The target is a Devosia protein with a lysozyme inhibitor LprI-like N-terminal domain. Its site is largely helical, mixing hydrophobic side chains with acidic ones. The binder is a 113-residue nanobody, numbered sequentially rather than by an antibody scheme. All structures and binding effects here are computed, not measured, and may be mistaken.

Target: MLKRYLFVLPMLLLISPGQADDVLDELSARSHVPVGELEDILADCETTQMAMNLCAFYDFVEADMNLEKIVQDNAEGMSKTETKAHLDEIAAWRSEAEGECNAAADEEAEGGSMRPMVYSYCMQEKLDQRATEEVEG

Starting nanobody: QVQLVESGGGLVQPGRSLRLSCAASGYIKIFYEMAWYRQAPGKQRELVASITYYGRTNYADSVKGRFTISRDNGKNTVYLQMNSLKPEDTAVYYCNVNYRSYWGQGTQVTVSS

Backbone model:
Amino acid sequence: MLKRYLFVLPMLLLISPGQADDVLDELSARSHVPVGELEDILADCETTQMAMNLCAFYDFVEADMNLEKIVQDNAEGMSKTETKAHLDEIAAWRSEAEGECNAAADEEAEGGSMRPMVYSYCMQEKLDQRATEEVEG
Amino acid sequence: QVQLVESGGGLVQPGRSLRLSCAASGYIKIFYEMAWYRQAPGKQRELVASITYYGRTNYADSVKGRFTISRDNGKNTVYLQMNSLKPEDTAVYYCNVNYRSYWGQGTQVTVSS
Repeated sequence: MLKRYLFVLPMLLLISPGQADDVLDELSARSHVPVGELEDILADCETTQMAMNLCAFYDFVEADMNLEKIVQDNAEGMSKTETKAHLDEIAAWRSEAEGECNAAADEEAEGGSMRPMVYSYCMQEKLDQRATEEVEG
Repeated sequence: QVQLVESGGGLVQPGRSLRLSCAASGYIKIFYEMAWYRQAPGKQRELVASITYYGRTNYADSVKGRFTISRDNGKNTVYLQMNSLKPEDTAVYYCNVNYRSYWGQGTQVTVSS
């Protein structure tokens, strides 16, 4: 009986997705652009700088959601104290990464409209690197 | 599915030149950062050079001044011009896009007398 209740709990956790459809929904929420419009823009990313910025933002959001999923999975084997300490470490790392990528974007774009694209790909690379470290442990 | 096809490697004498190419294809929204890595036997894969969509480059110290990275955005192709080759440049060379885990077969560069 207790084992069946434990299986129910993992099913509820699996409702919290990190799949491609969920990336589009999250991008819509963060960009304030409706999903249908995003689908059109994402079909041809190199048409305008705005399209390139949104496509880059998609890649950033995907990497961000992937890291969050890995961190949450790792936390399932941790105490509450250990989880808080690790989340605090991730938050500090993220703040540093954001600072570095803002600096890189400012230097590279020099006030130009490509700044969001530079920032997004800088963050995507750092997030993917961190995700690998979290898996390798 | 992303496909990366490296070419242009070979066996050359020290001091000679080679030009590597990598054609990238498949579903990537933007080929933003393209890069060359290399891996010698028993060593970790290391970054050699990178270039962004707008042309900003970065080079490993060991190749700076001898190697030049370039790209053709219309063909999603990245190149590595390798001049003044040394035995220490012997490795399998791989290209990469957006720091993702897609790796091709690579192309062997062997520099020996």

Each round mutates the incumbent, the best nanobody so far.

Problem: S101, in CDR3, has no steady contact with the target. Should we expect S101D to leave binding intact, or change it?

Solution: Change it for the better, by prediction, and S101D is kept. The aspartate makes no steady contact either, so the contacts do not explain the gain.

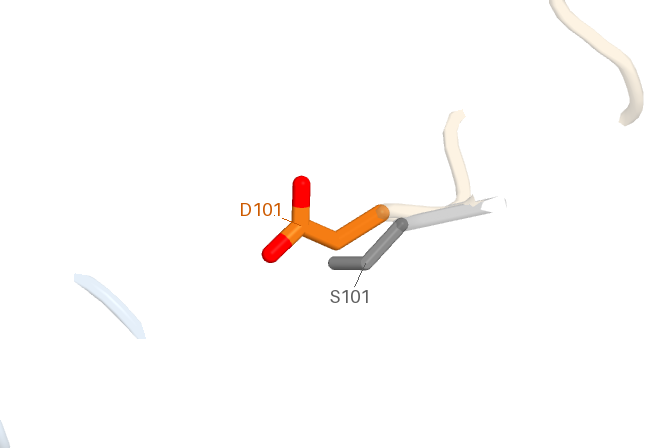
S101D, with no target residue near enough to draw; close-ups show old side chains in gray, new ones in orange and target residues in blue. In every panel, a dashed line is a polar contact in that particular model; the description keeps to bonds found in a majority of the models.

Problem: K29, in CDR1, rests against the target's C45, C55 and Y58. If we can afford only improvements, does K29R qualify?

Solution: It qualifies; predicted binding goes up, and K29R joins the incumbent. Arginine keeps that packing and forms a salt bridge with the target's D59, while the binder's I30 gains the target's M117. Lysine also reaches D59 in the starting model, so arginine's broader charged group may simply hold it more reliably.

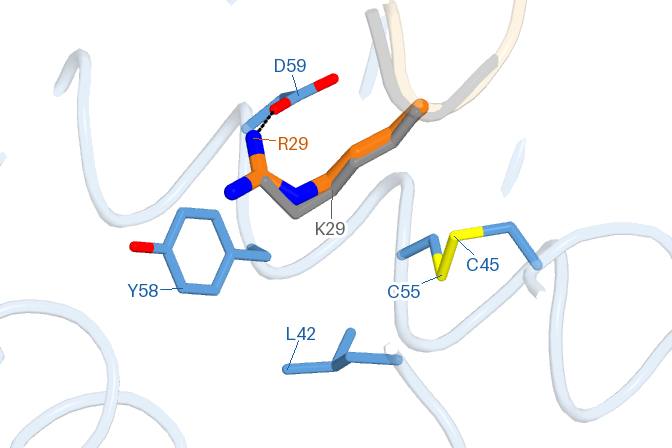
K29R beside the target's C45, C55, Y58 and D59.

Problem: Y54, in CDR2, hydrogen-bonds to the target's Q49 and lies against M114 and M117. Is Y54F affinity-enhancing, affinity-reducing or neutral?

Solution: Strongly affinity-reducing in the model, so Y54 stays. Phenylalanine keeps both methionines and adds the target's V118, but loses the bond to Q49. The hydroxyl apparently matters more than extra packing.

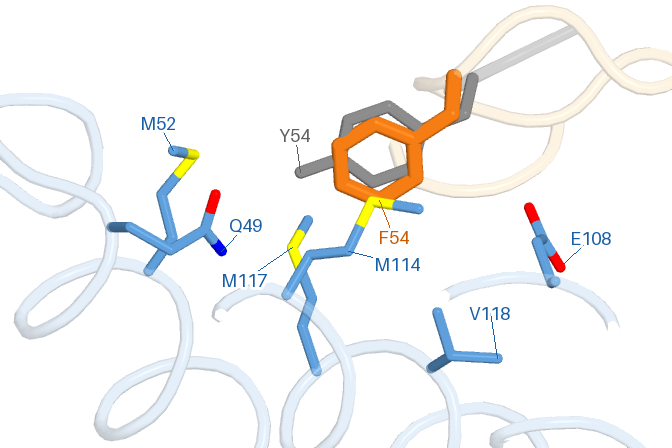
Y54F with the target's Q49, M114, M117 and V118.

Problem: E33, in CDR1, sits near the target's E125, another negative charge. How is binding affected by E33T?

Solution: Very negatively, the prediction says, and E33 remains. The variant cannot be placed on the target with confidence. Removing a repulsion sounds helpful, and the contacts leave this loss unexplained.

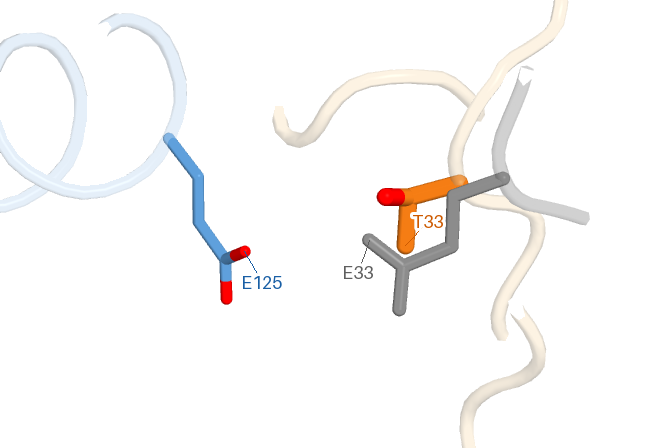
E33T near the target's E125.

Problem: Y53, in CDR2, touches the target's M117, and Y99, in CDR3, touches its E125 and Q129. What happens with Y53L+Y99P?

Solution: Predicted binding gets much weaker, and the pair is dropped. No reliable pose emerges. Leucine removes an aromatic face and proline constrains the backbone; either could contribute.

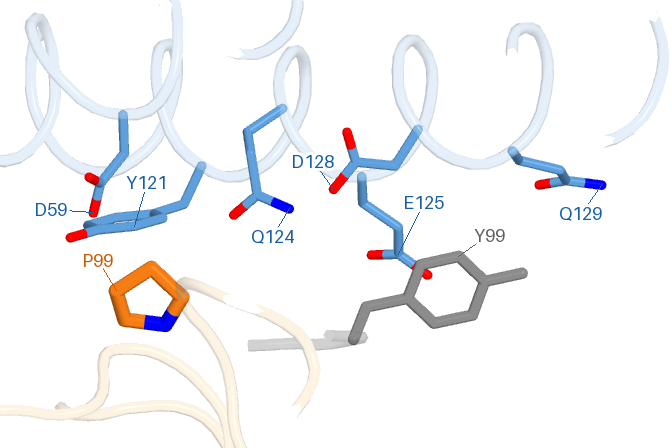
Y99P, overlaid on the earlier pose, near the target's E125 and Q129.

Problem: Y32, in CDR1, nestles against the target's M117, V118 and Y121, while Y54 engages its Q49, M114 and M117. Does Y32M+Y54F preserve binding or change it?

Solution: It changes it, much for the worse by prediction, and is discarded. The model finds no convincing placement. Y54F is costly alone, so we cannot read off methionine's share.

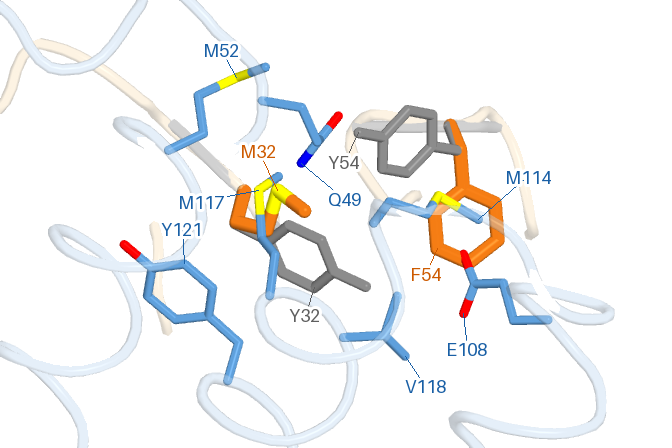
Y32M+Y54F, overlaid on the earlier pose, with the target's Q49, M114, M117, V118 and Y121.

Problem: N98, in CDR3, leans on the target's Y121 and makes a backbone hydrogen bond to Q124; Y32 also touches that Y121. Does Y32M+N98Y earn a place in our budget?

Solution: It doesn't; expected binding falls steeply, and the pose is uncertain. Losing one ring and adding another may disturb the fit around the target's Y121, though neither mutation is isolated.

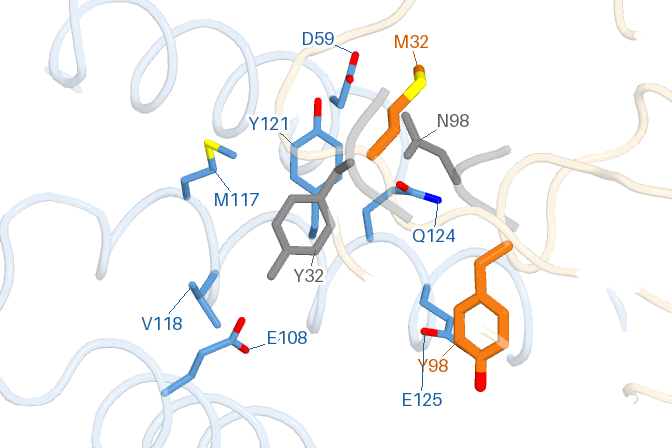
Y32M+N98Y, overlaid on the earlier pose, around the target's M117, Y121 and Q124.

Problem: I30, in CDR1, fits among the target's M52, C55, M117 and Y121. R56, in CDR2, packs against its E108 and forms a salt bridge there. How would you classify I30Y+R56K?

Solution: Strongly affinity-reducing, as computed, and the incumbent stands. There is no trustworthy pose. Tyrosine may be too large for isoleucine's hydrophobic niche, but this round cannot separate the mutations.

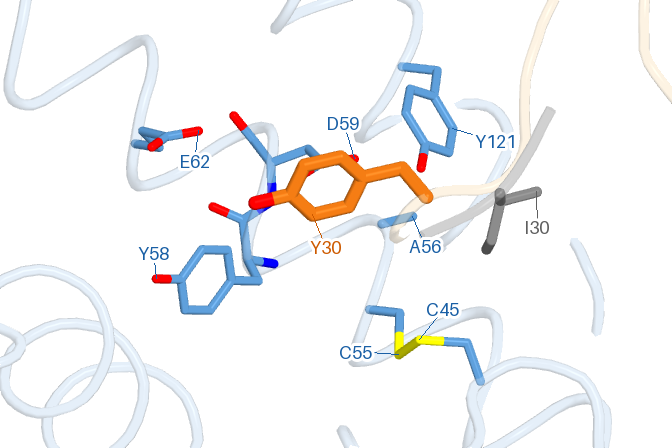
I30Y, overlaid on the earlier pose, among the target's C45, C55, Y58 and Y121.

Problem: Y54 bonds to the target's Q49, and Y99 lies along its E125 and Q129. How does Y54F+Y99F affect binding?

Solution: Very negatively in the model, so both tyrosines stay. F54 keeps the target's M114 and M117 but loses Q49, F99 holds only E125, and the binder's Y53 gains the target's M52. The missing hydroxyl at 54 could account for the drop by itself.

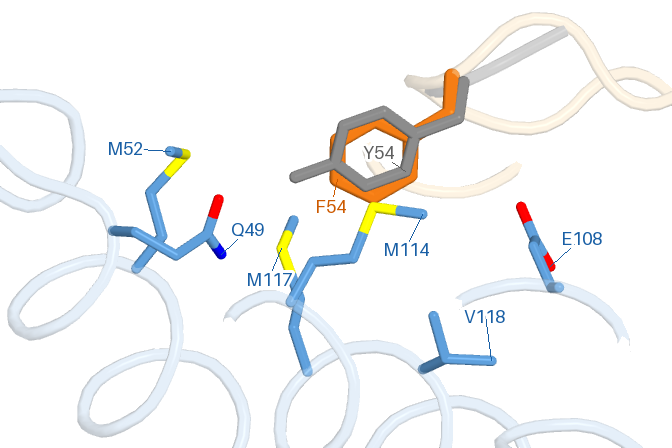
Y54F beside the target's Q49, M114 and M117.

Problem: Y53 rests on the target's M117. What happens if we go with Y53L alone?

Solution: Predicted binding gets weaker, and Y53 is retained. Leucine makes no steady contact, probably lacking the ring's reach. The loss is milder than with Y53L+Y99P, suggesting that proline adds harm there.

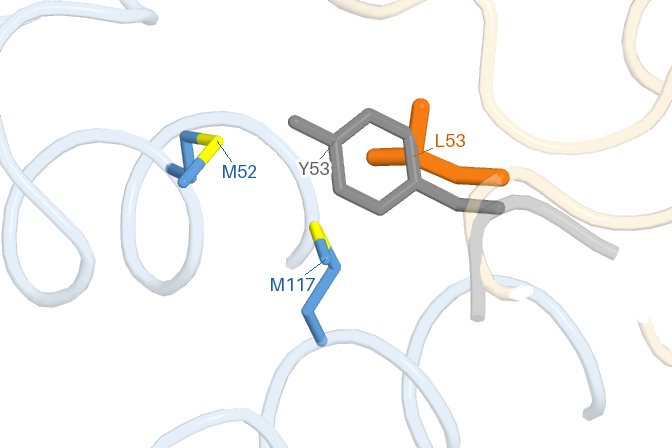
Y53L near the target's M52 and M117.

Problem: R100, in CDR3, forms a salt bridge with the target's D128. Should we expect R100G to leave binding intact?

Solution: No; the predicted change is much for the worse, and R100 stays. No dependable pose is found. Glycine removes the charge and loosens the backbone, plausibly costing the loop an anchor.

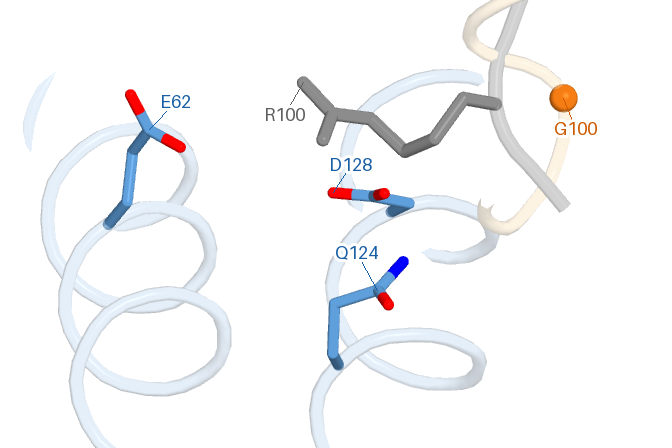
R100G, overlaid on the earlier pose, near the target's E62, Q124 and D128.

Problem: R56 pairs with the target's E108, and Y99 touches its E125 and Q129. Is R56K+Y99G worth our budget?

Solution: It is; predicted binding rises, and both mutations enter the incumbent. K56 still lies against E108 without the salt bridge, G99 has no steady contact, and the binder's Y53 gains the target's M52. Glycine may let CDR3 settle more comfortably, but neither mutation can claim the credit alone. Lysine's acceptability here points toward I30Y as the trouble in the earlier pair.

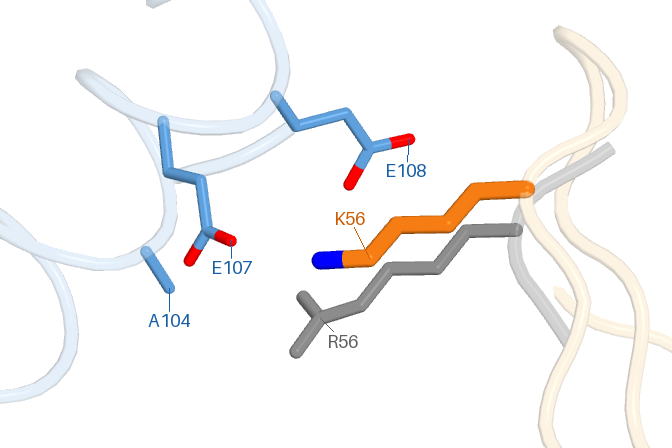
R56K beside the target's A104, E107 and E108.

Problem: In this incumbent, Y32 hydrogen-bonds to the target's E108 besides touching M117, V118 and Y121. Y54 still holds the target's Q49, M114 and M117. Is Y32F+Y54G enhancing, reducing or neutral?

Solution: Strongly reducing for predicted affinity, so it is set aside. F32 keeps its packing but loses the hydrogen bond, and G54 only grazes the target's E108 and M114. Elsewhere, the binder's R29 loses packing against D59, I30 against C45, and N98 its bond to Q124. Removing both tyrosines seems to loosen the wider interface.

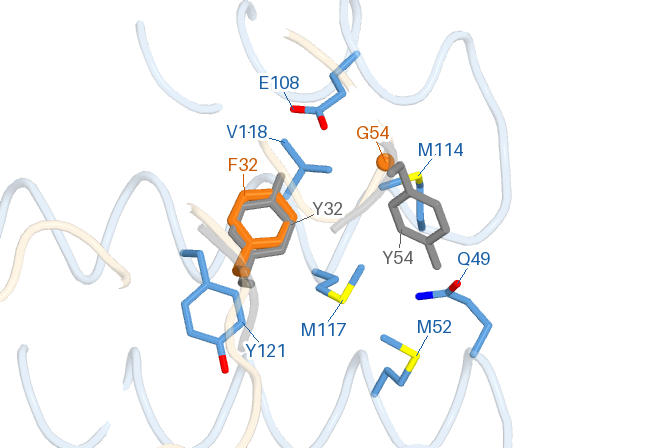
Y32F+Y54G with the target's Q49, E108, M114, M117 and Y121.

Problem: Y27, in CDR1, just brushes the target's L42 and C45, while Y32 engages its E108, M117, V118 and Y121. How is binding affected by Y27H+Y32L?

Solution: Very negatively, by prediction, and the incumbent holds. The variant has no credible placement. Leucine offers neither ring nor hydroxyl, making it the likelier cause, although histidine is not cleared.

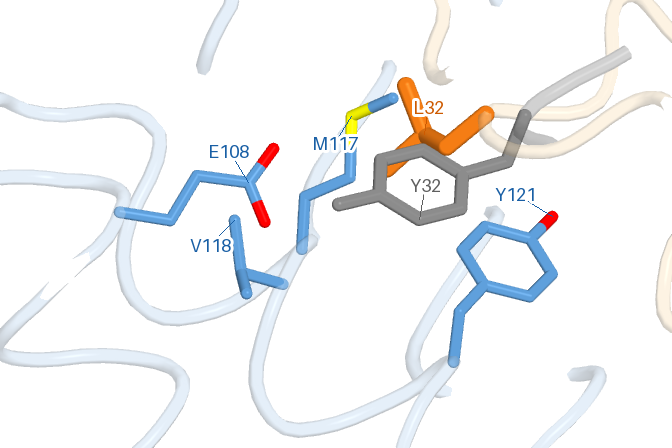
Y32L, overlaid on the earlier pose, with the target's E108, M117, V118 and Y121.

Problem: E33 remains near the target's E125, and Y53 covers its M52 and M117. What happens with E33Y+Y53F?

Solution: Modelled binding gets weaker, and the pair is not kept. Y33 now touches the target's Y121, and F53 retains both methionines. These contacts do not explain the decline.

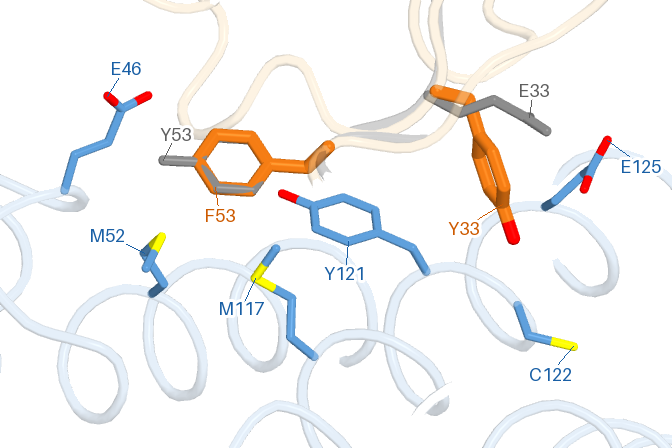
E33Y+Y53F near the target's M52, M117, Y121 and E125.

The best design carries K29R+R56K+Y99G+S101D. It is predicted to bind far better than the start, with moderate confidence in its interface.

Final nanobody: QVQLVESGGGLVQPGRSLRLSCAASGYIRIFYEMAWYRQAPGKQRELVASITYYGKTNYADSVKGRFTISRDNGKNTVYLQMNSLKPEDTAVYYCNVNGRDYWGQGTQVTVSS

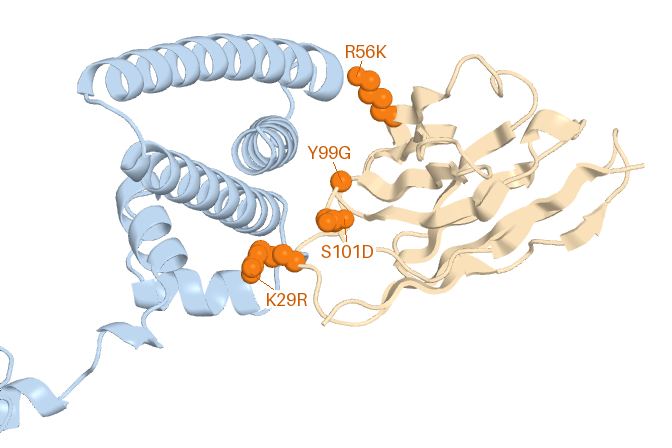
The final complex, with the target pale blue, the binder pale orange and the changed side chains as orange spheres.

So what does this target want? The predictions favor hydrophobic cover over its M52, M114, M117 and Y121, supplied by isoleucine at binder position 30 and tyrosines at 32, 53 and 54. The case for a hydroxyl is clearest at 54, facing the target's Q49; the evidence at 30 and 32 comes only from paired mutations. They favor arginines at 29 and 100, facing the target's D59 and D128, and keeping N98 against its Y121 and Q124. Aspartate suits 101, and lysine at 56 works together with glycine at 99.

They argue against stripping rings from CDR1 and CDR2, adding bulk at 30 or 98, and placing proline at 99. They also favor leaving E33 alone: both variants that remove this apparent repulsion fare worse.